Q: How can a nanobody grip a surface made mostly of loops and strands, where greasy side chains lie among charged ones and exposed backbone?

A: It has to cover the greasy parts while leaving polar groups with partners or water. The target here is a TusA family sulfurtransferase from a Deltaproteobacteria bacterium. Nothing is measured; a model predicts every structure and every effect on binding.

Q: The target sequence is: MSNSSPSSLPPTSWSPGDESLDLTGETCPFTFVRTRIALEALPIGGVLRVIVDHEPAVRNIPRSAREWGQEVLAVTVLAEQRWAIDLVRLVR

The starting nanobody is: DVQLQESGGGLVQAGGSLRLSCAASGSLLKFRLVGWWRQAPGKEREFVARILNPGDTALADSVKGRFTISIDSAENTLALQMNRLKPEDTAVYYCFAALGRAYWGQGTQVTVSS

This is the structural model for those sequences.
Amino acid sequence: MSNSSPSSLPPTSWSPGDESLDLTGETCPFTFVRTRIALEALPIGGVLRVIVDHEPAVRNIPRSAREWGQEVLAVTVLAEQRWAIDLVRLVR
Amino acid sequence: DVQLQESGGGLVQAGGSLRLSCAASGSLLKFRLVGWWRQAPGKEREFVARILNPGDTALADSVKGRFTISIDSAENTLALQMNRLKPEDTAVYYCFAALGRAYWGQGTQVTVSS
């Protein structure tokens, strides 16, 4: 309940049925900690959009997700200093 | 907007084979990831196999050596060849495609009898 946020930005490729996690204002390593928790809550095949404004997270989240066995579908620039990272849960 | 349609499911005896196909309304090669998930009664939907374009493939441990995934670019279909089927493979199999958002097919039933 306390961890989830609705998307604050309307990305062109995102749909209302997808999960979104707004991490604006967060820094590493907490950006990935929160991302992992949100992905673990999704069913297999579930897609998570993570919104960040911390530039190192744009590299660190994809790297850490792949090391964990998940996959990155896209990294999209939404605005200056604001990115969407779309992840898919492939494994438990 | 992309539509996915599975075919090839059915009833087969243990040890048998089936080939599933998934037709897409757009080019499958433009998706970042295409694959197959399955859901057995009373269980969560689980990963079976995927292709991360341009050709990186992965299969679930439980199906490695028995299942093969491929794209037929000439027919624009995603295929899942399933050999040495076991009753544990009984499930609804879903075609999945993703590029920035996810698309699911309606599913095709595979039933493996002993």

Numbering runs sequentially along each chain, not by antibody convention, and the best design so far is the reference. In CDR1, binder Leu33 rests against target Glu71 and Leu90. Does valine in place of Leu33 help, hurt, or do neither?

A: It hurts predicted binding, so the reference stays. The mutant has no reliable placement on the target. Valine may be too short to cover Leu90.

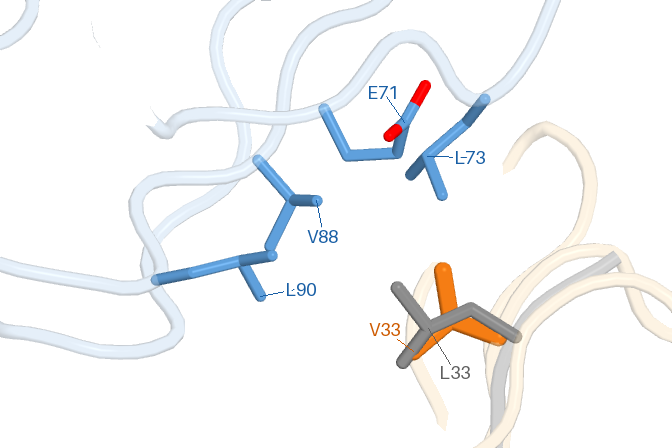
Valine in place of Leu33, overlaid on the earlier pose near target Glu71 and Leu90, with the old side chain gray, the new orange and target residues blue. Each close-up shows one of several predicted models, with close polar atoms joined by dashes; the text goes by what most predictions agree on, which may be fewer bonds.

Q: In CDR3, binder Arg101 grazes target Ser13 and Ser15, and Ala102 grazes target Val47. Should serines in place of both go into affinity maturation?

A: Yes; they boost predicted binding, and this becomes the reference. Ser101 hydrogen-bonds to target Ser15 and the Trp14 backbone. Ser102 pairs backbone to backbone with Trp14 and bonds to the target's Gly45 backbone. Binder Tyr103 and Trp104 also gain packing on target Ser13 and Ile44, respectively. Small polar residues may let the loops lie together, though the serines' separate contributions are unknown.

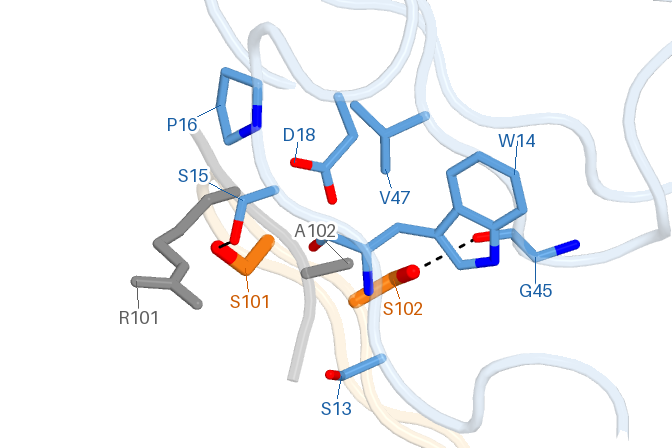
Serines in place of Arg101 and Ala102, beside target Trp14, Ser15 and Gly45.

Q: Binder Arg32, in CDR1, forms a salt bridge with target Glu71, leans on Leu73 and lies near the like-charged Arg66. Any penalty from lysine in its place?

A: None; it is a predicted bonus, and the new reference. Lys32 lies against Glu71, still near Arg66, without the salt bridge or Leu73 contact in this model. The contacts do not explain the gain, though a slimmer side chain may fit more easily.

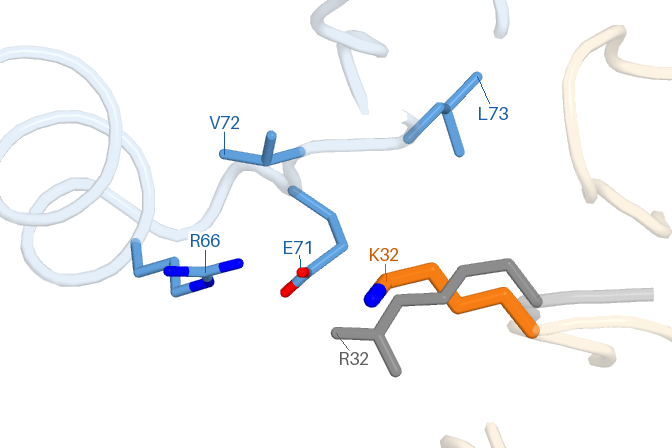
Lysine in place of Arg32, among target Arg66, Glu71 and Leu73.

Q: Binder Lys32 and CDR2's Leu52 both touch target Glu71. What happens with arginine in place of each?

A: Predicted binding deteriorates sharply, with no dependable pose, and the mutant is dropped. It undoes the previous gain and adds another bulky cation, perhaps crowding a site with its own positive charge.

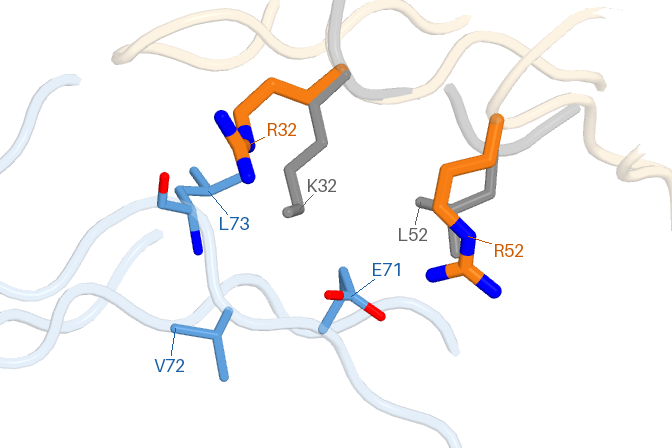
Arginines in place of Lys32 and Leu52, overlaid on the earlier pose near target Glu71.

Q: Binder Ser102 bonds to the backbones of target Trp14 and Gly45, while Tyr103 rests on target Ser13. True or false: valine in place of Ser102 with tryptophan in place of Tyr103 weakens binding.

A: True, predicted binding is far weaker, so neither is kept. No convincing complex emerges. Both residues are larger, and either might obstruct the close approach of the backbones.

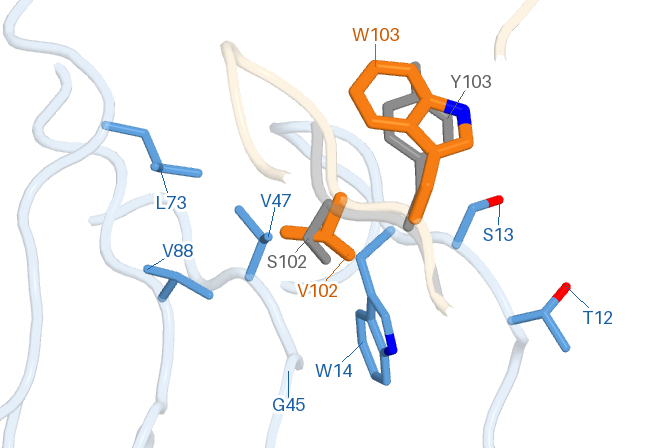
Valine in place of Ser102 and tryptophan in place of Tyr103, overlaid on the earlier pose near target Ser13, Trp14 and Gly45.

Q: At the base of CDR3, binder Phe96 now lies against target Gly45 and Leu90. How does alanine in its place rate?

A: It hurts predicted binding badly and is discarded. The model cannot settle on a pose. Removing the ring probably leaves a hydrophobic gap at the interface or within the nanobody.

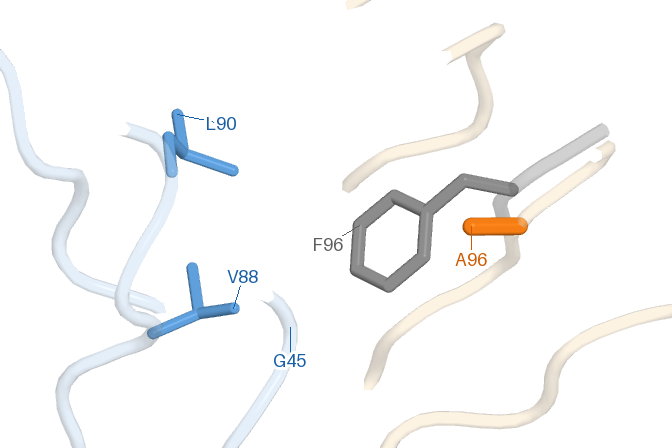
Alanine in place of Phe96, facing target Gly45, Val88 and Leu90.

Q: Besides that Phe96 contact, CDR3's Gly100 brushes target Pro16 and Leu73. Should leucine in place of Phe96 and methionine in place of Gly100 go forward?

A: They are optional; predicted binding is about level, and the reference stands. Leu96 only skims Gly45, Met100 brushes target Pro16, Val47 and Leu73, and binder Ser101 gains packing on target Ser15. Leucine may retain enough bulk, or methionine may offset a loss.

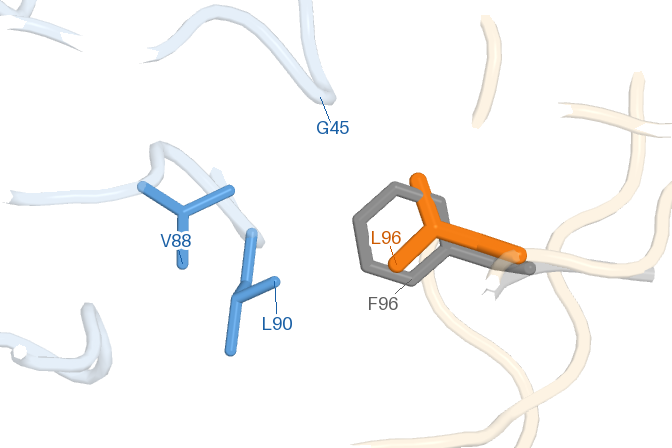
Leucine in place of Phe96, facing target Gly45, Val88 and Leu90.

Q: Any penalty from phenylalanine in place of binder Gly100, with its light touch on target Pro16 and Leu73?

A: None; the prediction improves, making this the reference. The ring only grazes those same residues, while binder Ser101 settles against target Ser15. Direct contact explains little, so replacing flexible glycine may help by steadying the loop.

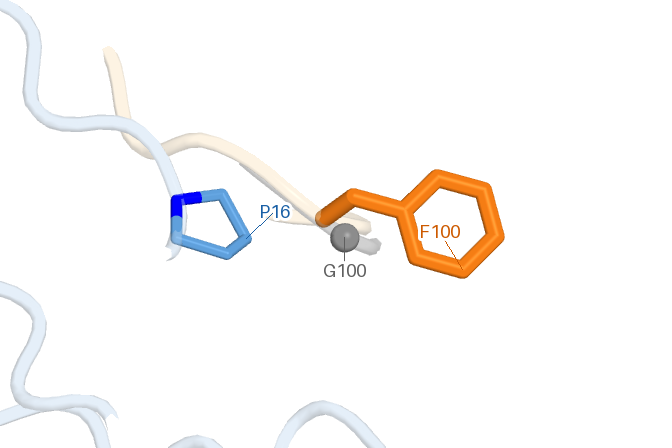
Phenylalanine in place of Gly100, near target Pro16.

Q: Binder Ser101 bonds to and rests on target Ser15, and Ser102 holds the target's Trp14 and Gly45 backbones. What happens with phenylalanine in place of Ser101 and glycine in place of Ser102?

A: Predicted binding falls steeply, no trustworthy pose remains, and the serines stay. Both hydroxyls are gone; the ring may crowd the target loop, or glycine may loosen CDR3.

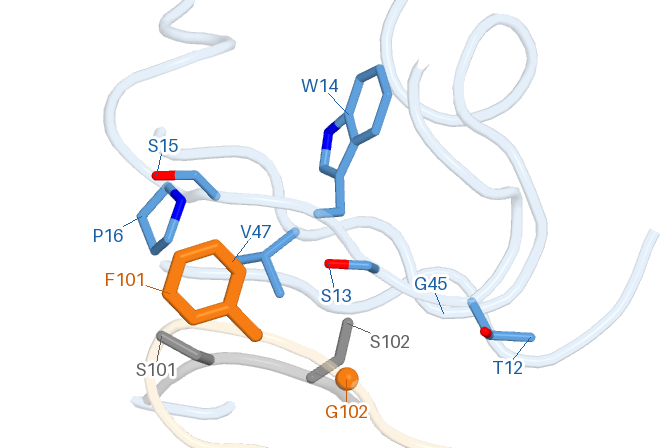
Phenylalanine in place of Ser101 and glycine in place of Ser102, near target Trp14, Ser15 and Gly45.

Q: In this reference, binder Lys32, still near target Arg66, makes a salt bridge with Glu71 and bonds to the Val72 backbone. Binder Phe96 covers target Gly45 and Leu90. True or false: isoleucine in place of Lys32 with glycine in place of Phe96 weakens binding.

A: True, and greatly so in the prediction, which finds no firm placement. The pair is rejected. Isoleucine cannot make lysine's polar bonds, but given the alanine result, losing the ring could suffice.

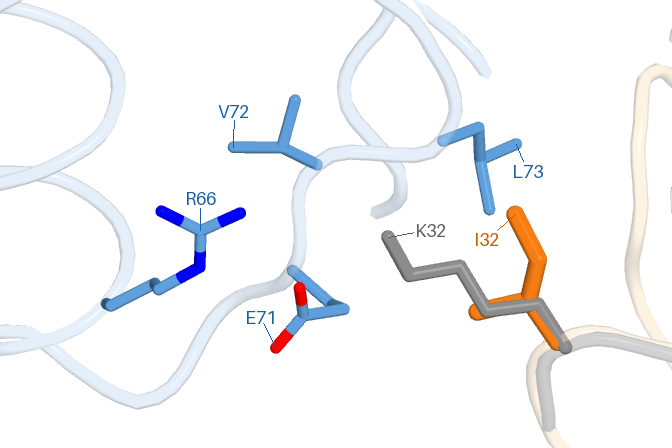
Isoleucine in place of Lys32, overlaid on the earlier pose near target Arg66, Glu71 and Val72.

Q: Binder Asn53, in CDR2, has no lasting contact with the target. How does serine in its place rate?

A: Neutral, by prediction, and it is not adopted. Serine makes no steady contact either, which probably explains the indifference. Binder Lys32 trades its bond to the target's Val72 backbone for packing on Val72 and Leu73.

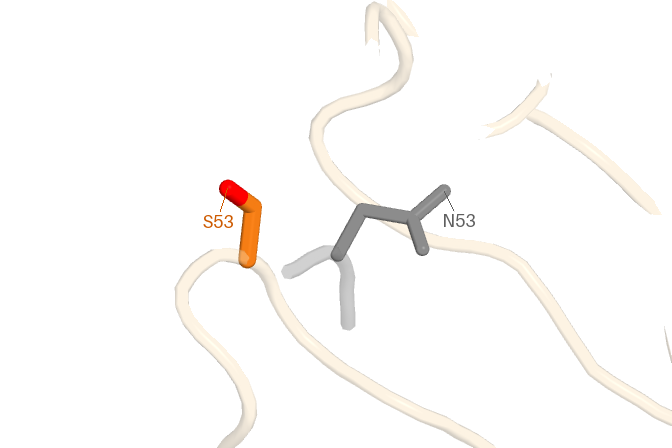
Serine in place of Asn53, with no target residue close enough to draw.

Q: Binder Phe100 grazes target Pro16 and Leu73, and Ser102 bonds to the target's Trp14 and Gly45 backbones. Should isoleucine in place of Phe100 and glycine in place of Ser102 go forward?

A: No; they severely undermine predicted binding. The nanobody shifts, leaving Ile100 brushing target Trp14, Ser15 and Val47, and Gly102 without the hydrogen bonds. Binder Arg50 takes over the salt bridge to target Glu71 from Lys32, and binder Phe96 reaches target Val88. Losing the backbone pairing may unseat CDR3, though isoleucine could contribute.

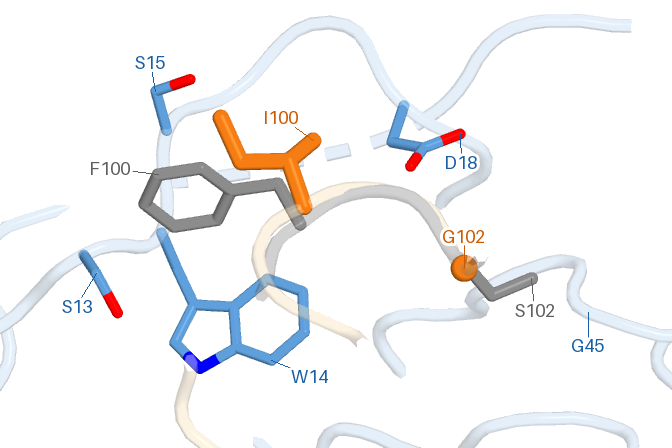
Isoleucine in place of Phe100 and glycine in place of Ser102, with the old binder overlaid on the new pose near target Trp14, Ser15 and Gly45.

Q: Binder Leu52 rests on target Glu71. Any penalty from lysine in its place?

A: Yes, a large predicted penalty, so leucine stays. Lys52 forms a salt bridge with Glu71 and bonds to the target's Val72 backbone, near Arg66. But the pose moves: binder Arg50 also engages Glu71, while Lys32 loses it and joins binder Leu33 on target Leu73. The new bridge apparently displaces an existing one.

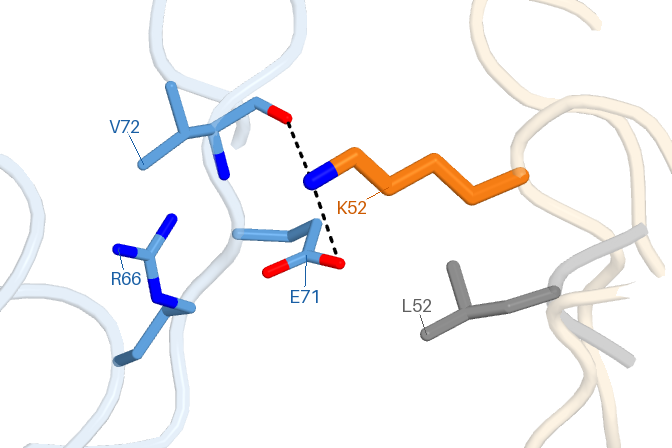
Lysine in place of Leu52, beside target Arg66, Glu71 and Val72.

Q: In CDR3, binder Ala98 lightly touches target Leu73, and Ser101 bonds to target Ser15. What happens with valine in place of Ala98 and asparagine in place of Ser101?

A: Predicted binding deteriorates greatly, without a credible pose, and both are dropped. Each adds bulk where room may be scarce, and either could be responsible.

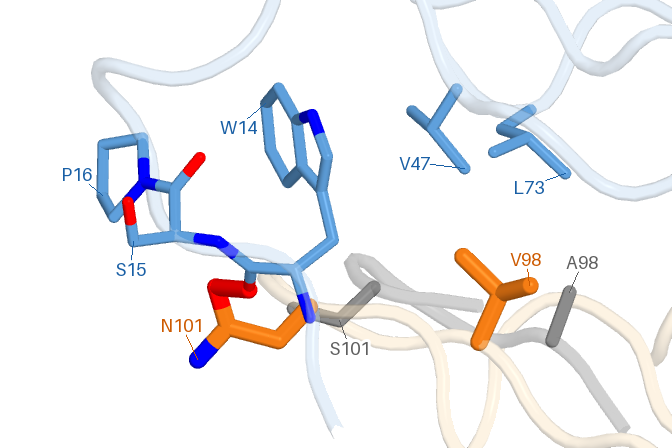
Valine in place of Ala98 and asparagine in place of Ser101, near target Ser15 and Leu73.

Q: True or false: histidine in place of binder Leu52, which lies against target Glu71, weakens binding.

A: True, it is predicted to be much weaker and is not kept. His52 hydrogen-bonds to Glu71, but the binder's framework Glu44 loses its packing on target Ile44 and its salt bridge with Arg89. Histidine is usually uncharged, so leucine's shape or nonpolar character may matter beyond charge alone.

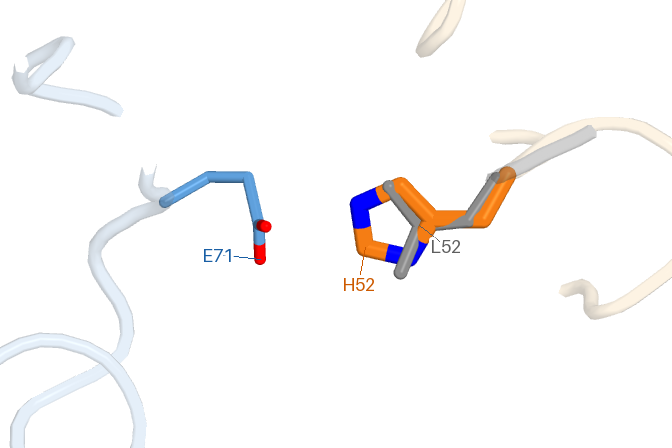
Histidine in place of Leu52, beside target Glu71.

Q: Binder Lys30, in CDR1, makes no steady contact, and CDR3's Leu99 just grazes target Leu73. How do serine in place of Lys30 and arginine in place of Leu99 rate together?

A: They help predicted binding and give the new reference. Ser30 has no steady contact and Arg99 only grazes Leu73, so the contacts explain neither the gain nor which substitution supplies it.

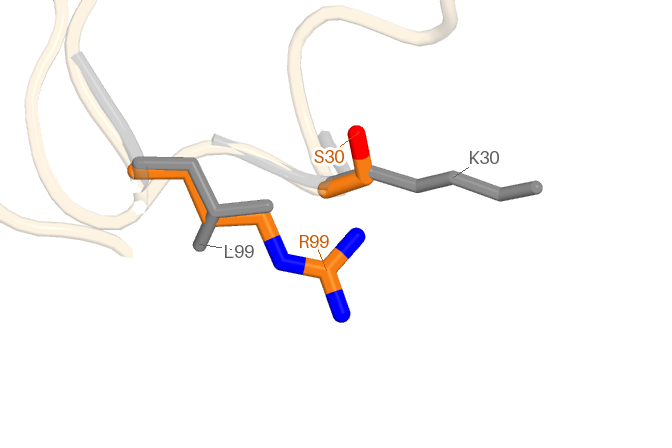
Serine in place of Lys30 and arginine in place of Leu99, with no target residue close enough to draw.

Q: Binder Leu52 still rests on target Glu71. On this background, should lysine in its place go forward?

A: No; it heavily undermines predicted binding. Lys52 again forms a salt bridge with Glu71 near target Arg66. That pairing apparently cannot repay the loss of leucine's fit.

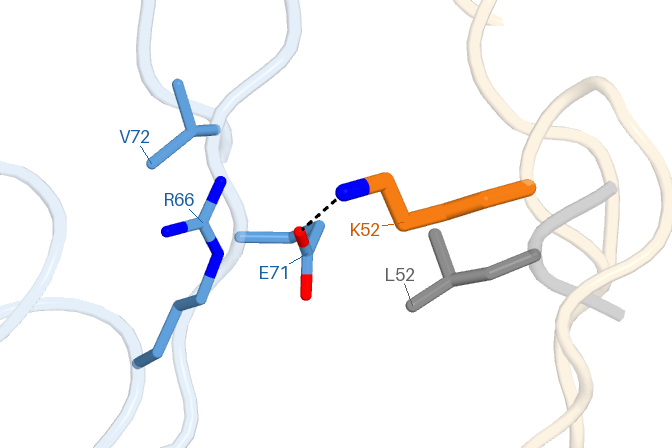
Lysine in place of Leu52, near target Arg66, Glu71 and Val72.

Q: Which design is best overall?

A: The one carrying Ser30, Lys32, Arg99, Phe100, Ser101 and Ser102. Its predicted binding is far better than the start's, with moderate confidence in the interface. Its sequence is: DVQLQESGGGLVQAGGSLRLSCAASGSLLSFKLVGWWRQAPGKEREFVARILNPGDTALADSVKGRFTISIDSAENTLALQMNRLKPEDTAVYYCFAARFSSYWGQGTQVTVSS

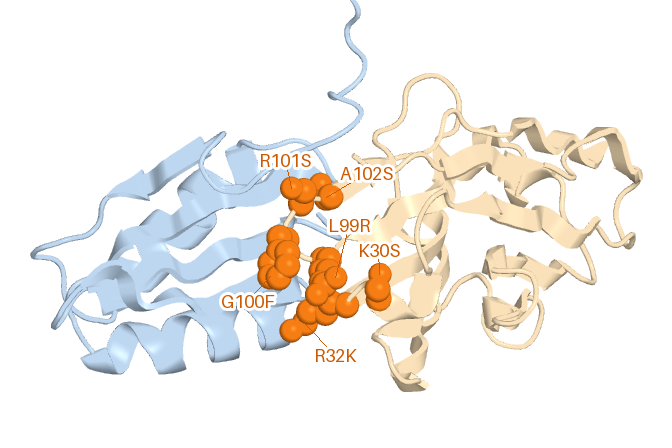
The whole final complex, target pale blue and binder pale orange, with side chains that differ from the start as orange spheres.

Q: What does this target want from a binder?

A: The predictions favor a CDR3 lying close along the target loop from Thr12 to Ser15. Serines at binder positions 101 and 102 supply hydrogen bonds, Tyr103 adds packing, and Trp104 pairs with the target's Thr12 backbone. Phenylalanine is favored at 100, and finally rests on target Ala74.

Target Ile44, Gly45 and Leu90 take hydrophobic cover from binder Leu33, Trp37, Phe96 and Trp104, with binder Glu44 pairing with target Arg89 alongside. The roles of Trp37, Glu44 and Trp104 rest on modelled contacts alone. Around target Glu71, the preference is lysine at binder 32 and leucine at 52.

The predictions argue against valine at 33, tiny residues at 96, and polar or positive ones at 52, even when they gain a bond. They also disfavor enlarging either serine or putting glycine at 102, though that evidence comes only from paired substitutions.